# A helical minibinder against a winged helix-turn-helix regulator

The surface covered on this alphaproteobacterial winged helix-turn-helix transcriptional regulator consists of short strands, their adjoining loops and the edges of nearby helices. A 94-residue minibinder meets it with its third and fourth helices. Nothing here is measured: structures are modelled, and each statement about binding comes from a computed assessment of the interface.

Target: MSDKPSASAIDAWSRLVRAEQALLSRVEDDLKREGLPPLAWYDMLYELDQAPEGMLRQAAVQEHMLLAQYNLCRLVDRLEREGLVERRTCPEDARSNVLIITEAGRKLRARMWPAYGRAIEAHLGRRLSREDAERLAAILGKLLPSKPEE

Starting binder: MSAREVARRIVEELRRELRRAGVPSELIEEIARELEEAFLAGSFAEFLDALNRVWRRVRRRFPDDPEILRVVYRQLSRFWHEFLKFYERRLRRR

Predicted structure:
């Protein structure tokens, strides 16, 4: 058994890391150009908007979000300050924060989606045929953790 | 009405509505069992987590069926509100 990676594994690794960074950067630039908040705001608001009653425990939001957050608490503080999210502690578990999307948060998420969707299409969708996009999603799926409920 | 009786009533309504919307029976029973168990456990965090696990599973299974999604979302919302009534009553008795 060899501990050395193949040349193809190294190449795939390098391209994956570079593509992810480039695509996210381009999407962020598109949002910024339209005067919209960073993608991380959309990411949190989307997860809350999709949740029953617009409500998730803070730990669950971290787990569901597309983007890893270095400082989730700082993001939550900012969204709360902007009136987009409310925060409550569980009545009998003060360590558990519950996040709740506001009507303003739902409106901002909805307002951001057209620009975000255009950015996805421009930077990924138009660059790949439908067949290639499906192949890529399948290949990347092999690298992601299995979902317990499938 | 006791928590057990309320949970049973809500789960029966959930079964009926999801069946009518076309959700497969096996999935309905998995959802009903998970939510009923979490409801009766009485933990705020556990019930909220169970609701959201169920919701994510349904969204993954029926991404292109807005009618199923709307029906399931409504039932989860009703279940949540009934849970809050019992949970808040327990807090006041302490």
């Amino acid at each position: 058994m060899s501990d050395k990676p193949s040349a193809s594994a190294i190449d795939a690794w390098s391209r994956l890391v570079r593509a992810e960074q480039a695509l996210l950067s381009r999407v962020e630039d598109d949002l910024k150009r339209e005067g919209l908040p960073p993608l991380a705001w959309y990411d949190m608001l989307y997860e809350l908007d999709q949740a029953p009653e617009g409500m998730l425990r803070q730990a669950a939001v971290q787990e569901h979000m597309l983007l890893a957050q270095y400082n989730l608490c700082r993001l939550v503080d900012r969204l709360e300050r902007e009136g987009l999210v409310e925060r409550r502690t569980c009545p009998e578990d003060a360590r558990s924060n519950v996040l709740i999307i506001t009507e303003a948060g739902r409106k901002l998420r909805a307002r951001m989606w057209p620009a975000y969707g255009r950015a996805i299409e421009a930077h990924l969708g138009r660059r790949l045929s439908r067949e290639d996009a499906e192949r890529l999603a399948a290949i990347l799926g092999k690298l992601l953790p299995s979902k317990p409920e499938e | 009405m006791s928590a057990r009786e309320v949970a049973r009533r809500i789960v029966e309504e959930l079964r009926r509505e999801l069946r009518r919307a076309g959700v497969p029976s096996e999935l309905i029973e998995e959802i009903a069992r998970e939510l009923e168990e979490a409801f009766l456990a009485g933990s705020f965090a556990e019930f909220l987590d169970a609701l959201n696990r169920v919701w994510r599973r349904v969204r993954r299974r029926f991404p292109d069926d807005p009618e199923i999604l709307r029906v399931v979302y409504r039932q989860l919302s009703r279940f949540w509100h009934e849970f809050l009534k019992f949970y808040e009553r327990r807090l006041r008795r302490r």

Each step edits the template, the best binder so far, and is compared with it.

## Helix 4 and the target loops

Step 1, H81V+E82D, replaces His81, which rests against target Glu53, and Glu82, which has no stable contact. The pair is predicted to be strongly deleterious. No reliable pose emerges, so neither edit can be singled out.

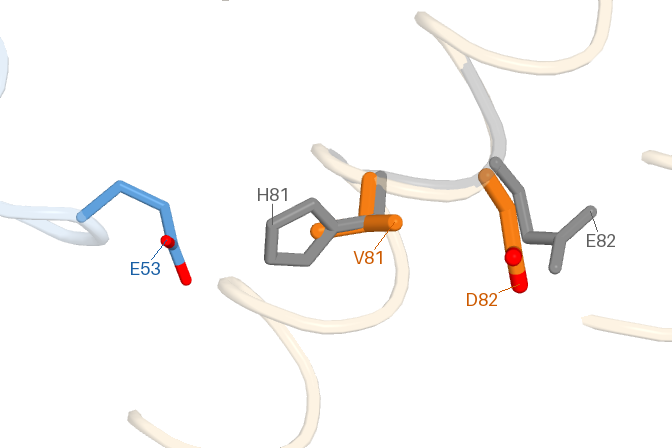
H81V+E82D overlaid on the template pose near target Glu53, with old side chains gray, new ones orange and target residues blue. Each close-up shows one of several predicted models, with close polar atoms joined by dashes; the text follows the consensus of the predictions, so the two can differ.

In step 2, R56E+L91Y, the outgoing Arg56 forms a salt bridge with target Glu47 and leans on target His64, while Leu91 touches target Pro91. This variant is far less likely to bind, by the model, and cannot be placed confidently. Charge reversal opposite Glu47 is a plausible cause.

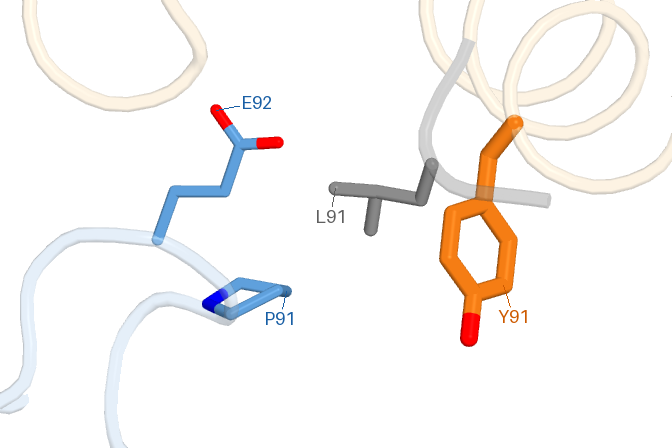
L91Y overlaid on the template pose beside target Pro91 and Glu92.

Step 3 is R53I+Y73E. Arg53 has no lasting contact, whereas Tyr73 lies against target Pro52 and hydrogen-bonds to the backbone of target Ala51 and Glu53. Predicted binding is much worse, with no dependable pose. Glutamate would remove the ring from the proline and bring negative charge near Glu53.

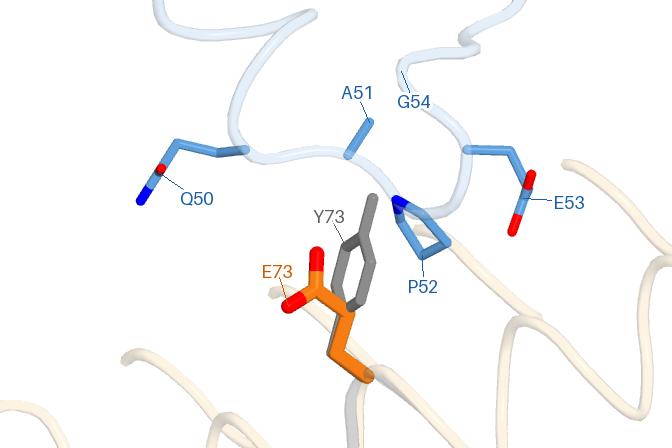
Y73E overlaid on the template pose beside target Gln50 through Gly54.

## The target strands and the surrounding binder helices

Step 4 combines L48F+D49G+N52E+R56A. Leu48 sits on target Met55, Leu56 and Val98, and Asp49 pairs with target Arg57. Asn52 hydrogen-bonds to the target Met55 backbone, and Arg56 bridges to target Glu47. The set is predicted to be severely damaging, and its placement is uncertain. Removing the salt bridges or crowding the hydrophobic patch could each contribute.

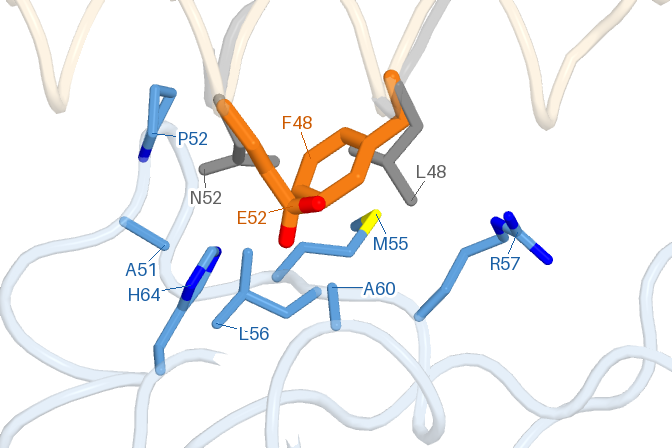
L48F and N52E overlaid on the template pose near target Met55, Leu56, Arg57 and His64.

Step 5, I10L+L84M, alters residues in helices 1 and 4 that make no persistent target contact. The variant is predicted to bind better and becomes the template. Neither new side chain engages the target, and binder Tyr87 loses its contact with target Pro91, so the contacts do not explain the gain.

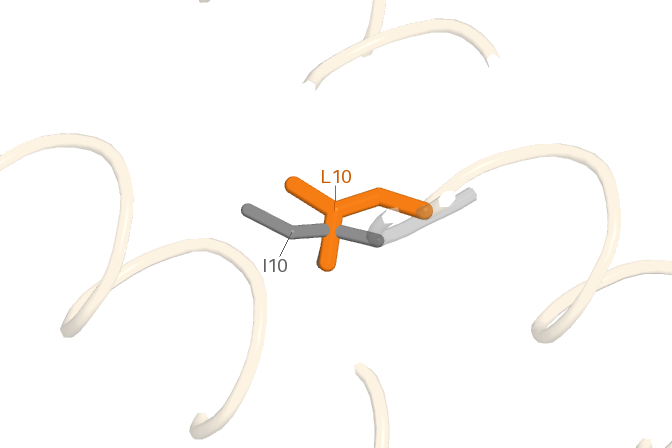
I10L, with no target residue close enough to be drawn.

Step 6 introduces A45L+R53Q+Y73E+L91R. Ala45 touches target Arg57, Tyr73 holds the target's Pro52 loop, Leu91 meets target Pro91, and Arg53 has no stable partner. By the model, binding becomes far less likely, and no pose is trustworthy. Y73E, shared with step 3, is a suspect, although it never appears alone.

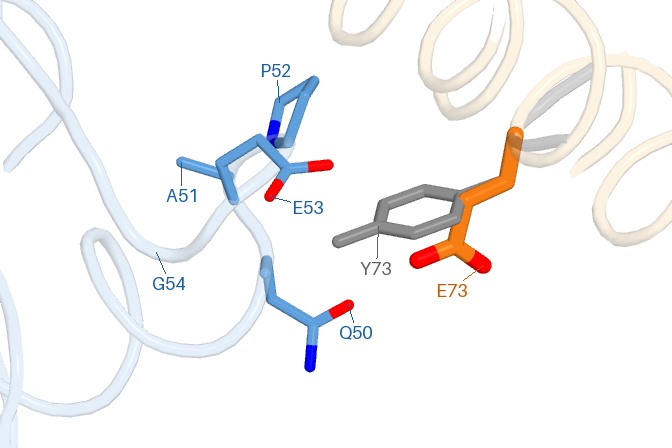
Y73E overlaid on the template pose along target Gln50 through Gly54.

Step 7, L48Y+Y73I+Y87F, changes Leu48 on target Met55 and Val98, Tyr73 on target Pro52, and Tyr87, now against target Glu92. The combination is predicted to be highly deleterious and yields no reliable complex. Isoleucine cannot reproduce the tyrosine's hydrogen bonds, and an aromatic ring may be too bulky at position 48.

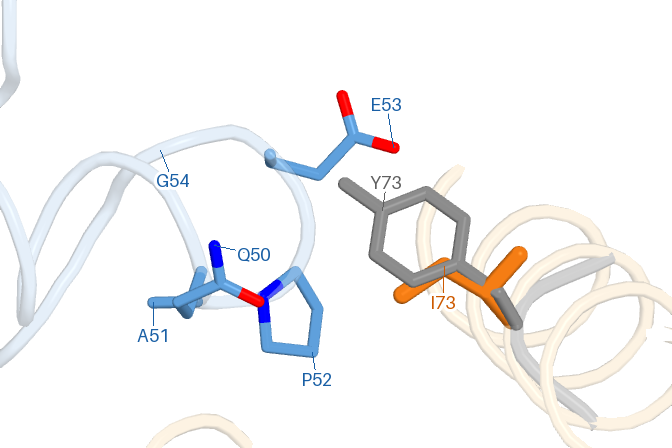
Y73I overlaid on the template pose beside target Gln50 through Gly54.

In step 8, S43H+D49I+R56L+W80Y, Ser43 grazes target Glu92 and Trp80 covers target Glu53 and Met55. Asp49 pairs with target Arg57, and Arg56 engages target Glu47 and His64. The variant is predicted to bind much worse, without a settled pose. As in step 4, the charges at positions 49 and 56 disappear together, which may account for the loss.

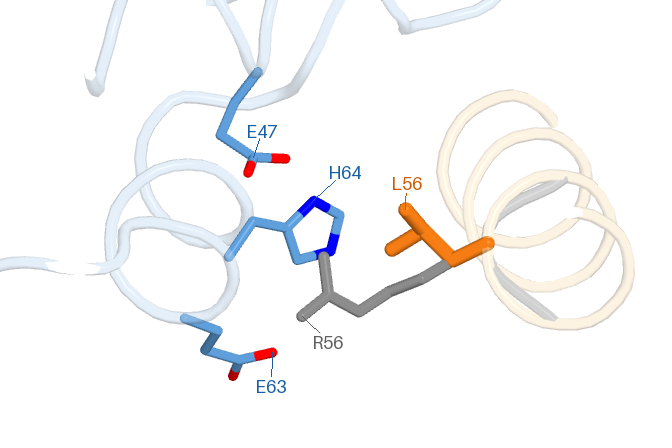
R56L overlaid on the template pose near target Glu47, Glu63 and His64.

## The patch around target Pro52 and Met55

Step 9 is L48V+W55N+W80Y. Leu48 contacts target Met55 and Val98, and Trp80 contacts target Glu53 and Met55. Trp55 lies over target Ala51 and Pro52 and hydrogen-bonds to the target Gln50 backbone. The edits are predicted to be beneficial and are carried forward.

Val48 adds target Leu56, Asn55 keeps the backbone bond and the proline contact, and Tyr80 retains the tryptophan's partners. Binder Phe44 gains target Met55 and Arg88, while Ala45 trades its packing against target Arg57 for a backbone hydrogen bond. Smaller side chains may let the helices seat more closely. W80Y is thus unlikely to explain step 8 by itself.

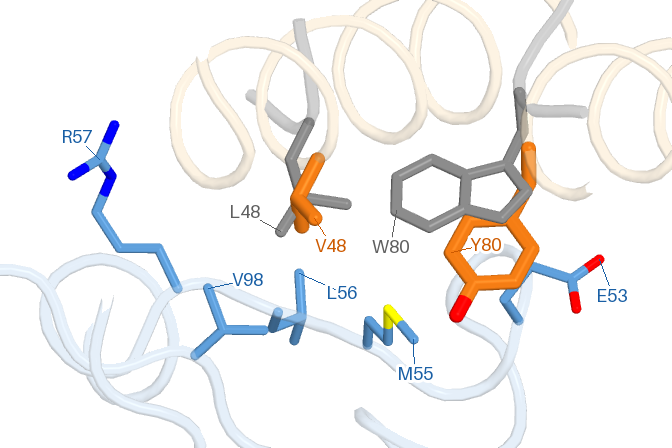
L48V and W80Y with target Glu53, Met55, Leu56, Arg57 and Val98.

Step 10 makes A45G+L51M+R74Q+S77H. The Ala45 backbone bonds to target Arg57, Leu51 touches target Pro52, Ser77 hydrogen-bonds to target Glu53, and Arg74 has no regular contact. The result is more likely to bind, by the model, and takes over as template.

Gly45 preserves the backbone bond, and binder Asp49 gains packing against Arg57. Met51 extends to Glu53, and His77 both bonds to and rests on that glutamate, while Gln74 stays unengaged. Fuller coverage of the loop may explain the gain, though no edit is isolated.

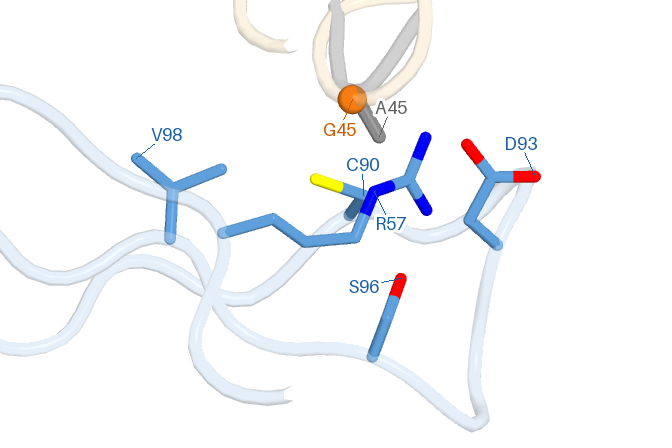
A45G with target Arg57, Cys90, Asp93, Ser96 and Val98.

Step 11 is V48I+M51P+L76H+Y87R. Val48 occupies the hydrophobic patch, Met51 and Leu76 both touch target Pro52, and Tyr87 hydrogen-bonds to target Glu92. The set is predicted to be very damaging.

Arg87 forms a salt bridge with Glu92 and His76 still meets Pro52, but Ile48 loses target Val98 and Pro51 loses target Glu53. Binder Phe44 leaves target Met55 and Arg88, and the Gly45 backbone bond breaks. Proline probably distorts helix 3, outweighing this new salt bridge and one between binder Arg56 and target Glu47.

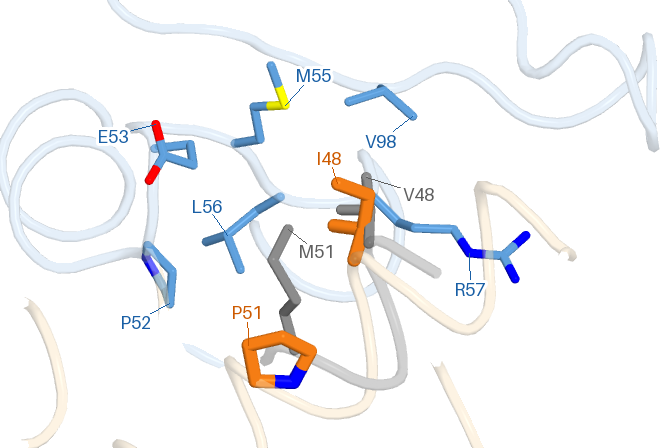
V48I and M51P with target Pro52, Glu53, Met55, Leu56, Arg57 and Val98.

## The flanks at target Arg88 and Gln50

In step 12, F44L+R89A, Phe44 lies against target Met55, Arg88 and Val98, and Arg89 has no stable contact. The change is predicted to be neutral and is not kept. Leu44 exchanges Met55 for target Cys90 and retains a backbone bond to target Glu92, though binder Asn55 loses its bond to target Gln50. An aliphatic side chain apparently suffices here.

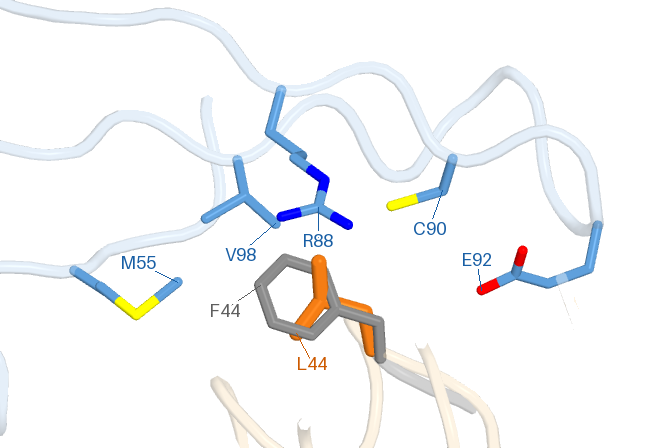
F44L with target Met55, Arg88, Cys90, Glu92 and Val98.

Step 13, R59K+R89A, replaces Arg59, which hydrogen-bonds to target Gln50, and again the unengaged Arg89. The pair is predicted to be tolerated, with no clear gain, so the template stands. Lys59 keeps the bond and adds one to the Gln50 backbone, suggesting that either basic donor serves.

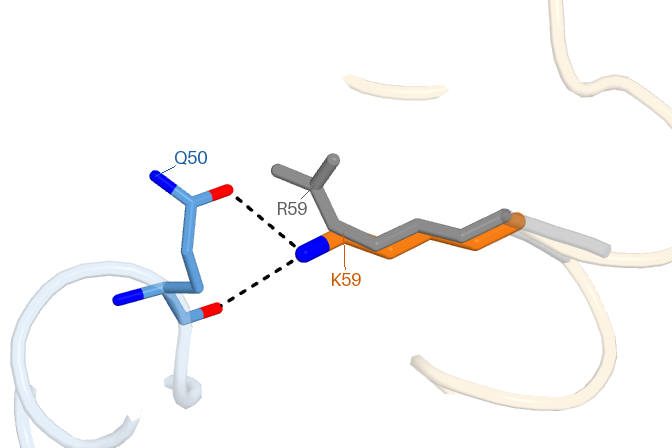
R59K beside target Gln50.

Step 14 is L18V+R59K+H81V. Arg59 bonds to target Gln50, while neither Leu18 nor, in this template, His81 keeps a target contact. Predicted binding is about unchanged, and the template stays. Lys59 behaves as before, and both valines are unengaged. H81V is therefore acceptable here, so step 1 may reflect E82D or the earlier His81 contact.

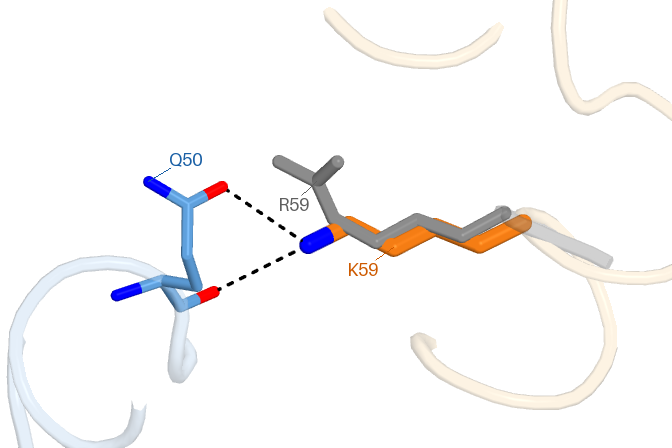
R59K with target Gln50.

Step 15 is N52F+R61P+Y73H. Asn52 bonds to the target Met55 backbone and touches target Leu56, Tyr73 now bonds to the target Gln50 backbone while lying on target Pro52, and Arg61 has no steady partner. The variant is predicted to bind worse and is set aside.

Phe52 touches target Leu56 and His64 but forfeits the hydrogen bond, His73 disengages, and binder Asn55 releases Gln50. These losses are a likely cause, although Pro61 may also disturb helix 3.

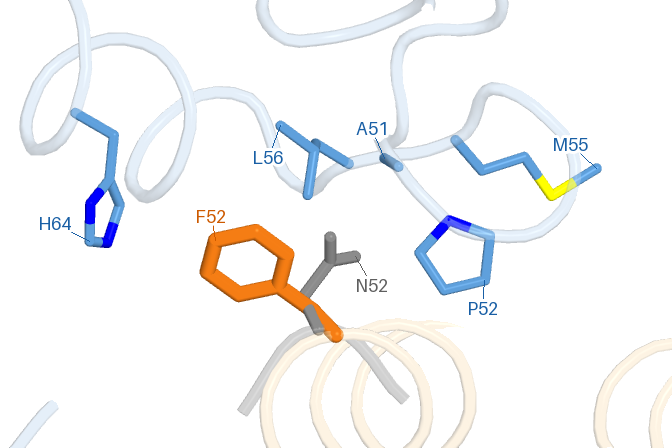
N52F with target Ala51, Pro52, Met55, Leu56 and His64.

## The interface as a whole

The best design is the step 10 template, which retains the edits of steps 5 and 9. It is predicted to bind far better than the starting binder, with a confidently modelled interface.

Final binder: MSAREVARRLVEELRRELRRAGVPSELIEEIARELEEAFLAGSFGEFVDAMNRVNRRVRRRFPDDPEILRVVYQQLHRFYHEFMKFYERRLRRR

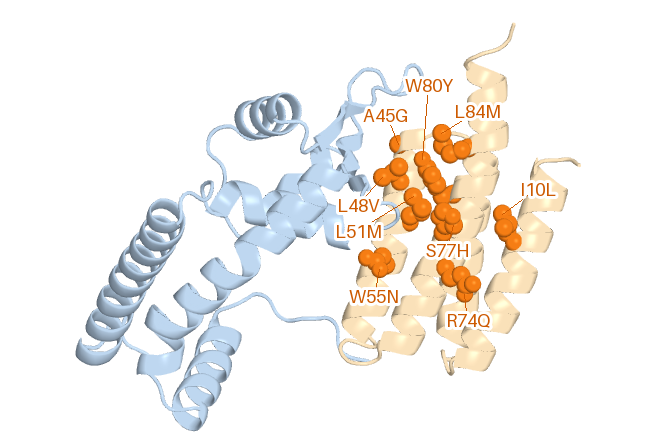
The final complex, with the target pale blue, the binder pale orange and side chains that differ from the start as orange spheres.

The predictions favor a compact hydrophobic residue, valine, at binder position 48 over target Met55, Leu56 and Val98, with phenylalanine or leucine at 44 and a small residue at 45. Around the target's Pro52 loop, they favor binder Met51, Leu76, Tyr73, His77 and Tyr80. Hydrogen bonds to the target backbone come from binder Asn52, Asn55 and Tyr73. The preferred charged positions are binder Asp49 opposite target Arg57, Arg56 near target Glu47 and His64, and arginine or lysine at 59 for target Gln50.

The predictions disfavor aromatics at 48, prolines in helix 3, and replacement of binder Asp49, Asn52, Arg56 or Tyr73. Because edits always come in groups, these preferences for individual positions remain inferences.